Biochemist: The target is a DUF488 family protein from Parabacteroides, possibly just one domain of it: MAKIPFLKKGSTISLFLLFYHKMRLLMVKILLKRIYEEPSEADGYRILLDRLWPRGLKKEDAKFDEWRKDITPSKELRQWFHEDKDRHWEVFQGRYGMEIKQNPDFIPFLREIEKHPVVTFLTAAKDVQHSHLPILKEVIEDFEKNKS

The starting design is a 65-residue minibinder: MSEYLRRKIELLDEFEELVRKFIKDPERRRAYEELTELLREAARNNDRDEVRRYLRALEELIRSQ

Structure prediction before any mutation:
Amino acid sequence: MAKIPFLKKGSTISLFLLFYHKMRLLMVKILLKRIYEEPSEADGYRILLDRLWPRGLKKEDAKFDEWRKDITPSKELRQWFHEDKDRHWEVFQGRYGMEIKQNPDFIPFLREIEKHPVVTFLTAAKDVQHSHLPILKEVIEDFEKNKS
Amino acid sequence: MSEYLRRKIELLDEFEELVRKFIKDPERRRAYEELTELLREAARNNDRDEVRRYLRALEELIRSQ
């Protein structure tokens, strides 16, 4: 990776803009909810982050601003995880985290969410905390830090 | 202090180090330092509108180079 050494007058611009975007991301309150929970004004910008349409939800009853499939776990990883969620949880976290970091849509996704003071990630999963949502949130938070 | 405030302060500290390292022009350095101080105060006051306003000004300063 030679991105920074290749910059001329703008060599500091990229570093400074990276800081700027990290600060904007820290300003975003990220909430996690089930899509079946009652919507609230406090939810802000609501994003459905499931690959498949929520079972039992009619389109007229769906309350979200955006449906993003491109940042969700791959079909293969999702199917493998669902075979045994408890046994596969630890490995799933690592593998999904890696998929996010390699996903060309991750940075565009961050640029969208930083526009909103509050964003709510939505899933049909019964146990939100044992789903892909907290993993995505953690990867975003790690990106905000000066990493380590 | 809250975890989010601590993270913001840590980022601002790191940014000030970048300013000291890379910004040689005294006038531009002073402009960055003034914005960073305003950002710290707005963050400590939990004034989200002011933080966003000062971040926008910071983006403009960065891009004006």
């Amino acid at each position: 990776m030679a991105k920074i050494p290749f910059l001329k007058k703008g060599s500091t611009i990229s570093l400074f803009l990276l800081f700027y975007h990290k600060m904007r991301l820290l300003m975003v309150k990220i909430l996690l909810k089930r899509i079946y929970e009652e919507p609230s004004e406090a939810d802000g910008y609501r994003i459905l982050l499931d690959r498949l349409w929520p079972r039992g939800l009619k389109k007229e009853d769906a309350k979200f601003d955006e449906w993003r499939k491109d940042i969700t776990p791959s079909k293969e990883l999702r199917q493998w995880f669902h075979e045994d969620k408890d046994r596969h949880w630890e490995v799933f976290q690592g593998r999904y985290g890696m998929e996010i970091k390699q996903n060309p849509d991750f940075i565009p996704f961050l640029r969208e969410i930083e526009k909103h003071p509050v964003v709510t990630f939505l899933t049909a999963a019964k146990d939100v905390q044992h789903s892909h949502l907290p993993i995505l949130k953690e990867v975003i938070e790690d990106f905000e830090k000066n990493k380590s | 202090m809250s975890e989010y405030l601590r993270r913001k302060i840590e980022l601002l500290d790191e940014f000030e180090e970048l300013v000291r390292k890379f910004i040689k022009d005294p006038e531009r350095r002073r402009a960055y330092e003034e914005l960073t101080e305003l950002l710290r105060e707005a963050a400590r006051n939990n004034d989200r509108d002011e933080v966003r306003r000062y971040l926008r000004a910071l983006e403009e300063l960065i891009r004006s180079q």

Where do they meet?

Structural biologist: Mainly along a target helix that presents Phe16, Leu17, Phe19, Tyr20, Met23, Leu26 and Met27, a largely hydrophobic surface. The binder lays its first and third helices against it, and the first also approaches the target's C-terminal end, around Lys145. All the structures and binding effects here are computed predictions, not laboratory measurements.

Biochemist: Will E59K let the binder engage the target more strongly?

Structural biologist: No, it is predicted to bind about as strongly. Glu59, in the binder's third helix, hydrogen-bonds to target Tyr20. Lysine still rests against that ring but loses the bond, and binder Arg63 leaves target Leu17. The bond seems dispensable when another long, polar side chain takes over. The starting design remains the current lead.

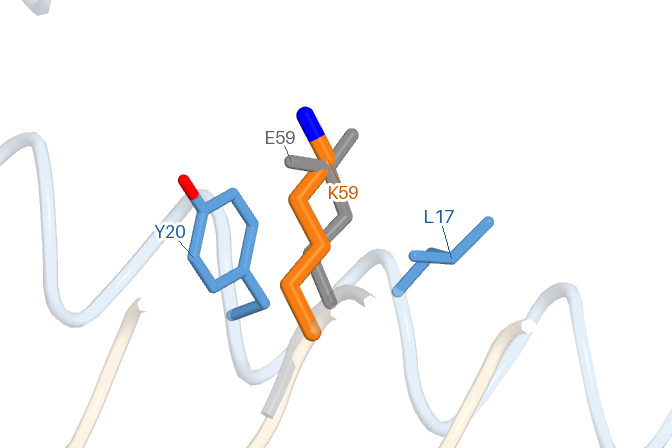
E59K beside target Leu17 and Tyr20, with the old side chain gray, the new one orange and target residues blue. Each close-up shows one of several predicted models, with close polar atoms joined by dashes; the text goes by what most predictions agree on, which may be fewer bonds.

Biochemist: Does R48D make the association less stable?

Structural biologist: No, the predicted association becomes more stable. Arg48, also in the third helix, hydrogen-bonds to the backbone of target Met27. Aspartate gives up that bond but still touches the methionine, and binder Arg52 now joins it there. An acid may suit this lysine- and arginine-rich stretch of the target, though the contacts alone don't settle it. This becomes the current lead.

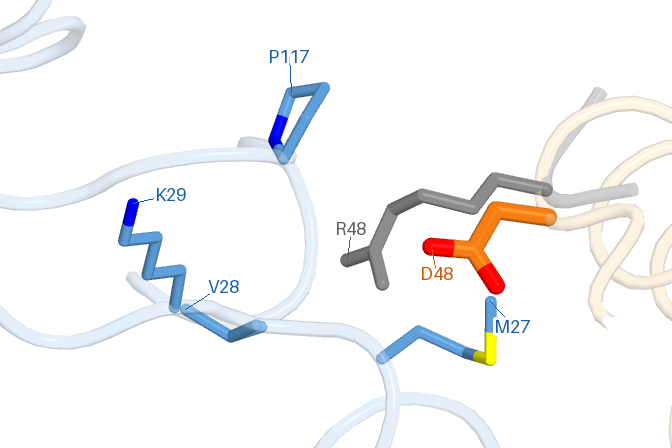
R48D with target Met27, Val28, Lys29 and Pro117.

Biochemist: How would you classify the effect of R7Q, L11I and L18R together?

Structural biologist: Predicted binding is greatly decreased. All three lie in the binder's first helix, where Arg7 touches target Leu26 and Lys145, Leu11 sits among target Phe19, Lys22, Met23 and Leu26, and Leu18 meets target Phe16. The variant has no reliable docked position. A charge beside Phe16 could be costly, but this trial cannot separate the substitutions.

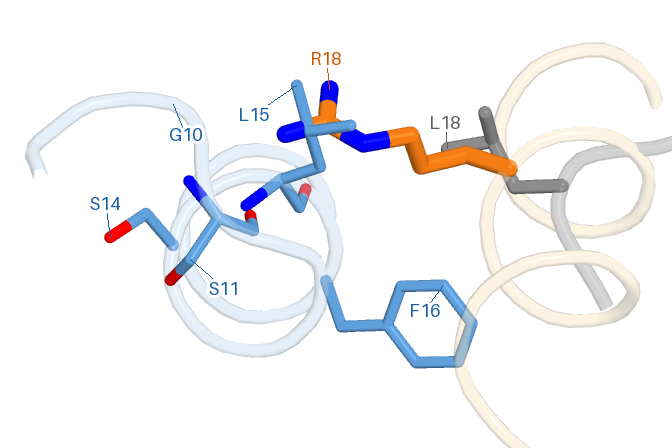
L18R, laid onto the earlier design's pose, near target Leu15 and Phe16.

Biochemist: How do you characterise R7Q with F15I and I62A?

Structural biologist: Modelled binding is severely impaired, and the binder docks differently. Gln7 only grazes target Ile13. Ile15 meets target Phe19 and Tyr20, where the binder's phenylalanine met Phe16 and Phe19. Ala62, in the third helix, loses isoleucine's hold on target Phe16 and Leu17 and merely brushes Phe19, Met23 and Leu26. Lost hydrophobic bulk may contribute, but no single substitution can be blamed.

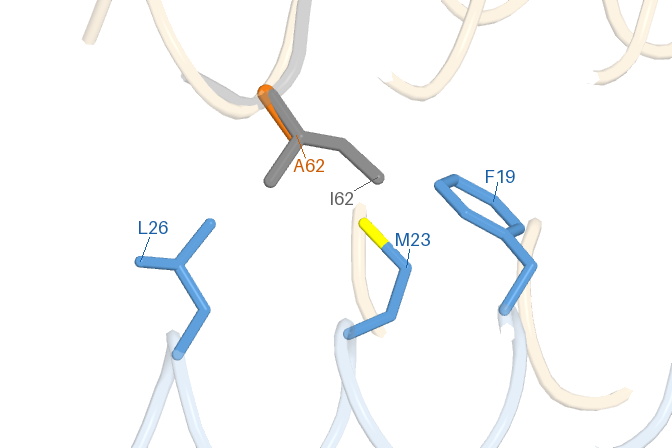
I62A with target Phe19, Met23 and Leu26, the old binder laid onto the new pose.

Biochemist: What affinity change is expected for L18E alone?

Structural biologist: A large predicted decrease. Binder Leu18 lies against target Phe16, and with glutamate there, no convincing complex emerges. The likely reason is that a carboxylate must shed water to approach an aromatic face and gets little in return.

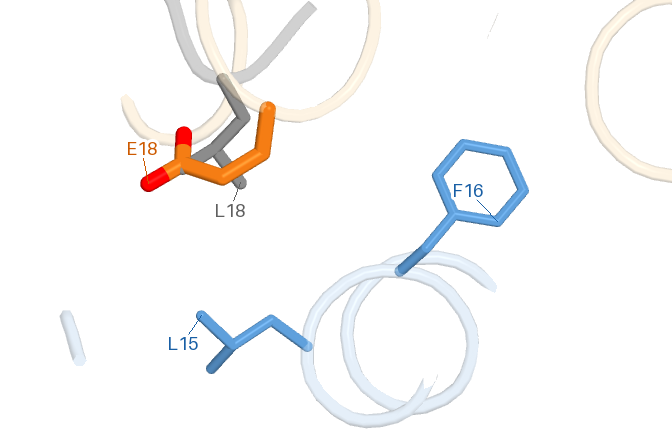
L18E next to target Leu15 and Phe16.

Biochemist: Will Y4K, K8M and L11Y together strengthen engagement?

Structural biologist: Yes, in the prediction. At the start of the first helix, Tyr4 has no lasting contact, whereas Lys4 reaches target Leu26. Met8 keeps lysine's contacts with target Met23 and Leu26 and adds Met27. Tyr11 retains leucine's neighbours and hydrogen-bonds to both the backbone and side chain of target Glu144. Nearby, binder Glu14 and Leu18 gain target Phe19 as Leu12 and Phe15 lose it. More nonpolar coverage and a polar anchor plausibly help, but the credit is shared. All three substitutions pass into the current lead.

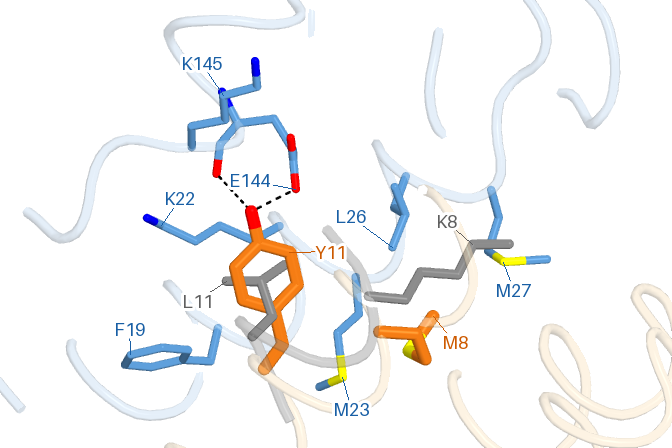
L11Y and K8M with target Phe19, Lys22, Met23, Leu26, Met27, Glu144 and Lys145.

Biochemist: Do R7Y, F15I and L18K destabilise the association?

Structural biologist: Yes, it is predicted to be far less stable, with a different binding arrangement. Tyr7 loses arginine's contacts with target Leu26 and Lys145. Ile15 moves from target Phe16 to Tyr20 and Arg24, and Lys18 ends up at target Met27, away from leucine's patch around Phe16 and Phe19. A charge at 18 again accompanies a loss, though it isn't isolated here.

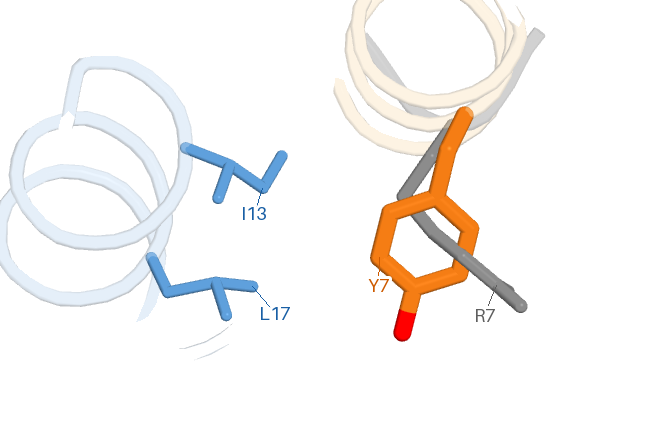
R7Y with target Ile13 and Leu17, the old binder laid onto the new pose.

Biochemist: Is binding increased, decreased or unchanged by R7Y, R52V and I62V?

Structural biologist: Sharply decreased, by computation. Tyr7 keeps arginine's neighbours, target Leu26 and Lys145, and Val62 still meets target Phe16 and Leu17. But Val52, in the third helix, loses arginine's hydrogen bond to the target Met27 backbone and its contact with Pro117. Binder Phe22 and Tyr32 also let go of target Phe16. Shorter side chains may loosen the fit, although the three effects are entangled.

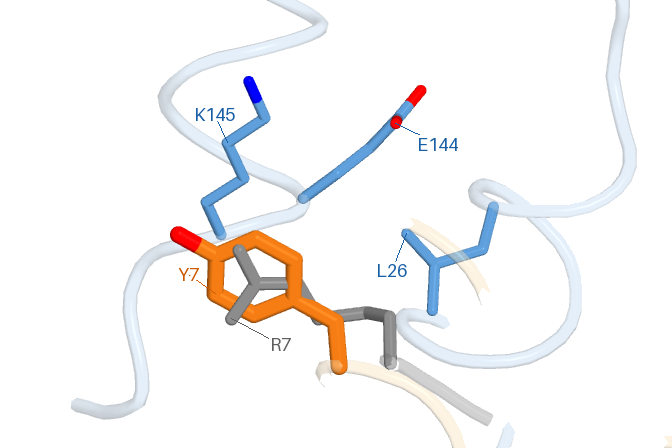
R7Y beside target Leu26, Glu144 and Lys145.

Biochemist: What is the binding outcome of L12Y?

Structural biologist: Heavily impaired binding is predicted. Leu12, in the first helix, touches target Met23, and the tyrosine variant finds no dependable placement. I would infer that the space is too tight for a rigid ring with a hydroxyl.

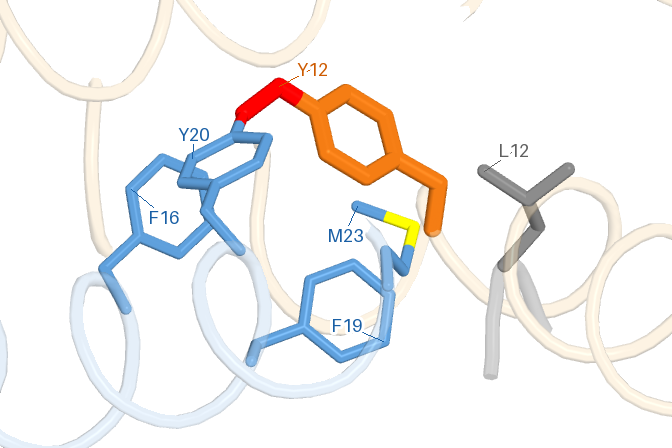
L12Y among target Phe16, Phe19, Tyr20 and Met23.

Biochemist: What do you expect for affinity with R7S, E14I and F22Q?

Structural biologist: A steep decrease is expected. Ser7 loses target Leu26 and Lys145, while Ile14 loses glutamate's salt bridge to target Lys147 and its contact with Phe19. Gln22, ending the first helix, meets target Lys9, Thr12 and Ile13, where phenylalanine met Thr12 and Phe16. The binder shifts, pulling its Met8 off target Leu26 and Met27. The charged residues may help hold the helix in register, but neither is tested alone here.

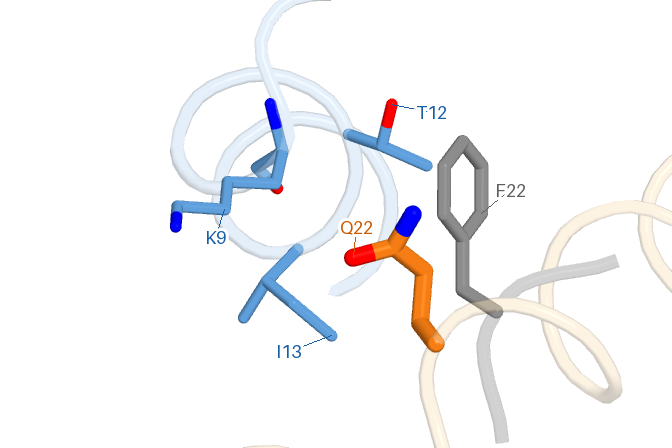
F22Q with target Lys9, Thr12 and Ile13, the old binder laid onto the new pose.

Biochemist: Will F22R make the binder engage more strongly?

Structural biologist: No, about as strongly in the model. Like the binder's phenylalanine, arginine touches target Phe16, and it hydrogen-bonds to target Thr12 and the Gly10 backbone. Binder Phe15 also regains target Phe19. Polar bonds may simply offset the lost ring at this edge of the site. The current lead stays.

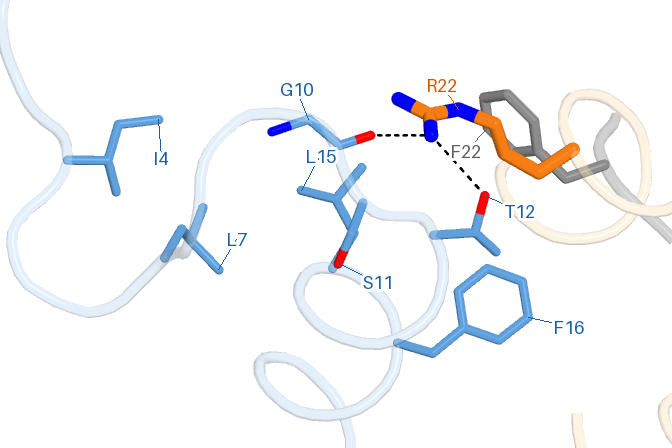
F22R near target Gly10, Thr12 and Phe16.

Biochemist: Does R7E make the association less stable?

Structural biologist: Yes, much less stable, as predicted. Binder Arg7 lies against target Leu26 and close to the like charge of Lys145, so reversing its charge might look attractive. Yet glutamate makes no lasting contact, and the binder settles in another orientation. Arginine's reach, or its attraction to nearby target Glu144, may outweigh the repulsion.

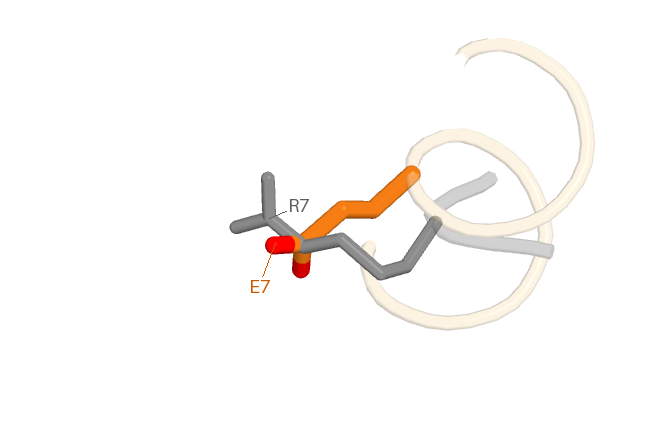
R7E, with the old binder laid onto the new pose and no target residue close enough to draw.

Biochemist: How would you classify Y11K, F15A and I23V?

Structural biologist: Computed binding is greatly decreased, with no credible docking. The substitutions remove binder Tyr11, with its broad packing and bonds to target Glu144, and shrink two binder contacts with target Phe16: Phe15 and the loop residue Ile23. Probably too much interface goes at once, though I can't apportion the loss.

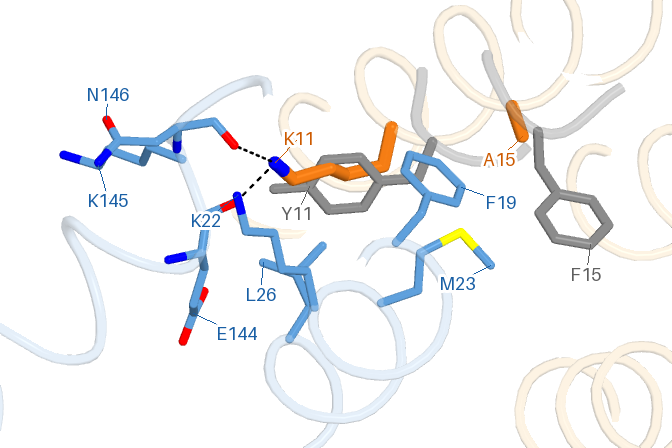
Y11K and F15A with target Phe19, Lys22, Met23, Leu26 and Glu144.

Biochemist: And how do you characterise F22K?

Structural biologist: Predicted binding is essentially unchanged. Lysine keeps phenylalanine's contact with target Phe16 but not Thr12, and binder Phe15 again picks up target Phe19. As with arginine, a long side chain seems able to stand in for the ring, even without hydrogen bonds. The substitution is not carried forward.

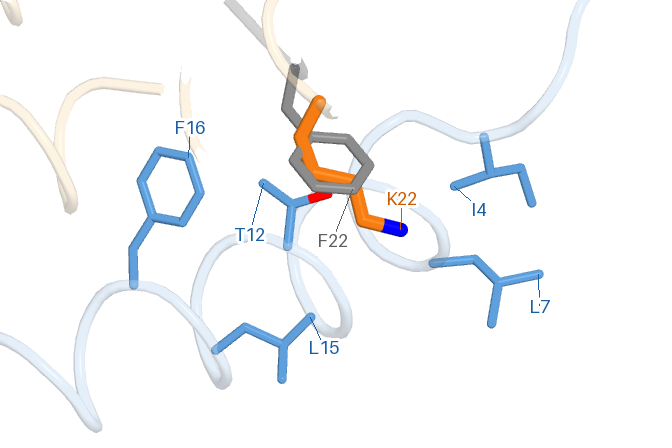
F22K near target Thr12, Leu15 and Phe16.

Biochemist: What affinity change is expected for F15D?

Structural biologist: A large computed decrease. Binder Phe15 sits mid-helix against target Phe16, and the aspartate variant yields no trustworthy complex. Presumably a short, charged side chain both leaves a gap and resists burial in this hydrophobic centre.

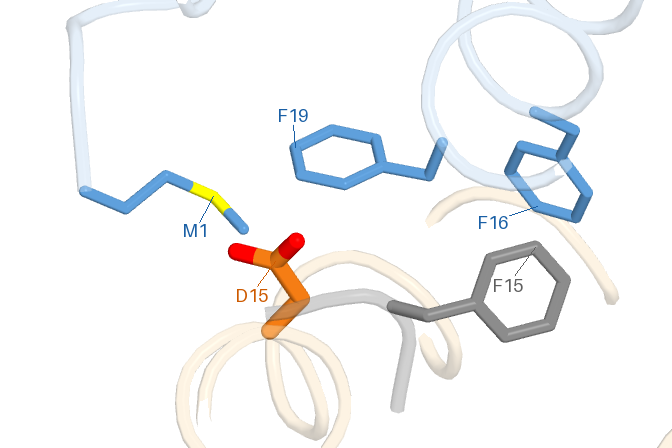
F15D, laid onto the earlier design's pose, with target Met1, Phe16 and Phe19.

Biochemist: Will F15I on its own let the binder engage more strongly?

Structural biologist: Yes, stronger engagement is predicted. Isoleucine touches both target Phe16 and Phe19, where the current lead's phenylalanine reaches only Phe16, although binder Tyr11 loses target Leu26 and binder Phe22 loses target Phe16. A compact hydrophobe may nest better between the two rings. The earlier losses involving F15I therefore probably reflect its accompanying substitutions. This is now the current lead.

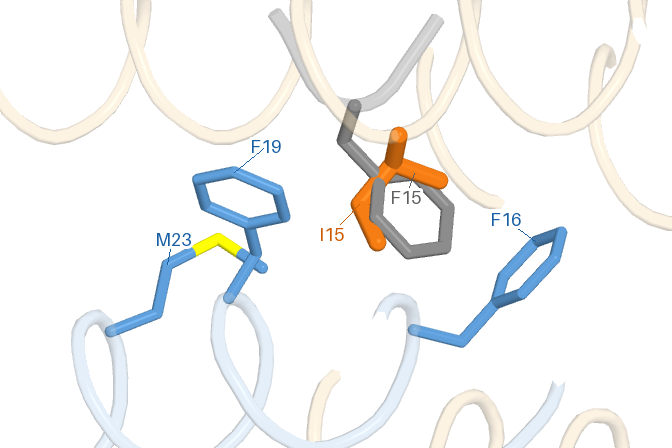
F15I with target Phe16, Phe19 and Met23.

Biochemist: Does E59L destabilise the association?

Structural biologist: Yes, the modelled association is far less stable. Leucine cannot make glutamate's hydrogen bond to target Tyr20, and no well-defined complex forms. Since lysine also lacks that bond and is tolerated, its loss is an insufficient explanation. This position may need a flexible side chain with a polar tip.

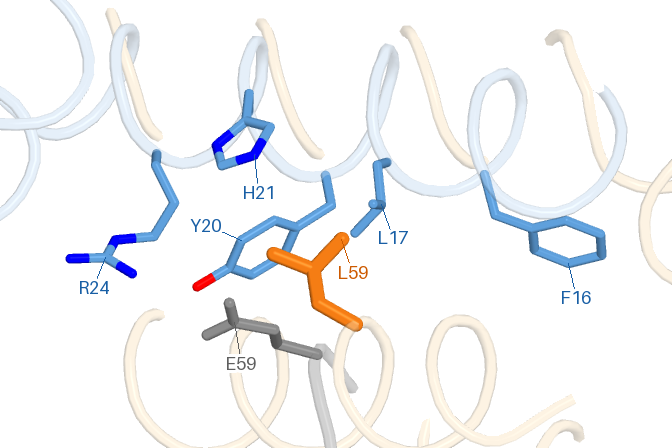
E59L, laid onto the earlier design's pose, near target Leu17, Tyr20 and Arg24.

Biochemist: How would you classify L18Q?

Structural biologist: Predicted binding is greatly decreased. Binder Leu18 spans target Leu15, Phe16 and Phe19, while glutamine keeps only Phe16. Further along, binder Arg7 loses its salt bridge to target Glu144 and its contact with Lys145, and new contacts elsewhere evidently don't compensate. Even a neutral polar group seems unsuitable here, consistent with the charged replacements.

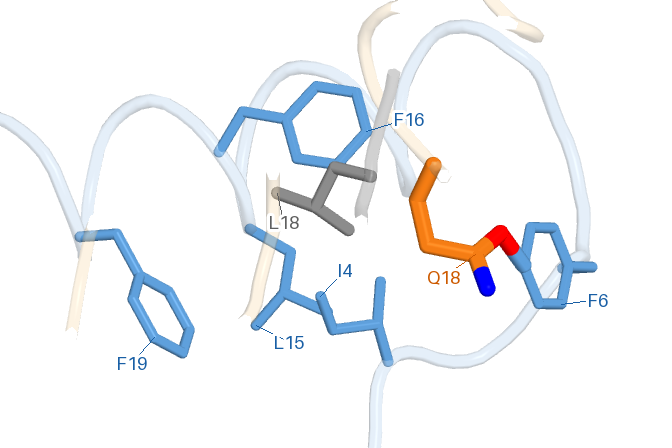
L18Q among target Leu15, Phe16 and Phe19.

Biochemist: What is the outcome of E10Q, L12E and R63K?

Structural biologist: Severely impaired binding in the prediction, which cannot place the binder with any certainty. In the current lead, Glu10 forms a salt bridge with target Lys147, Leu12 touches target Met23, and Arg63 meets target Leu17. Neutralising the first or putting a charge against the methionine could each hurt, but none of the three is isolated.

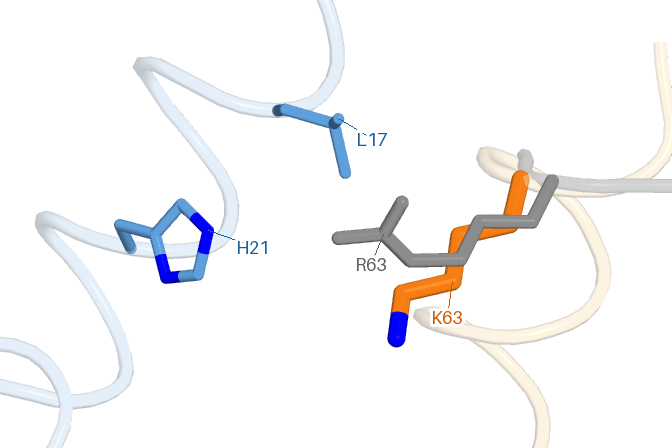
R63K, laid onto the earlier design's pose, beside target Leu17 and His21.

Biochemist: Which design is best overall?

Structural biologist: The one carrying Y4K, K8M, L11Y, F15I and R48D. It has a confidently modelled interface and is predicted to bind far better than the start. Its sequence is: MSEKLRRMIEYLDEIEELVRKFIKDPERRRAYEELTELLREAARNNDDDEVRRYLRALEELIRSQ

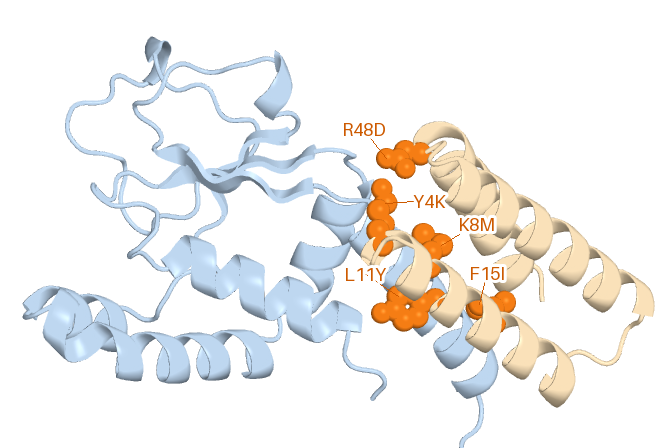
The whole final complex, with the target pale blue, the binder pale orange and the side chains that differ from the start as orange spheres.

Biochemist: So what does this target want from a binder?

Structural biologist: The predictions favor an aliphatic centre: binder Ile15 and Leu18 against target Phe16 and Phe19, with Leu12 against Met23. Binder Lys4, Met8 and Tyr11 help as a set, covering the target helix out to Met27 and bonding to Glu144. Binder Arg7, paired with that same glutamate, is best kept, and aspartate is preferred to arginine at 48. Binder Glu10, Glu14, Arg52 and Ile62 look worth retaining, though they are only changed in combinations. Binder position 22 accepts phenylalanine, arginine or lysine, and 59 accepts glutamate or lysine. The predictions argue against polar or charged residues at 18, aspartate at 15, tyrosine at 12, glutamate at 7 and leucine at 59.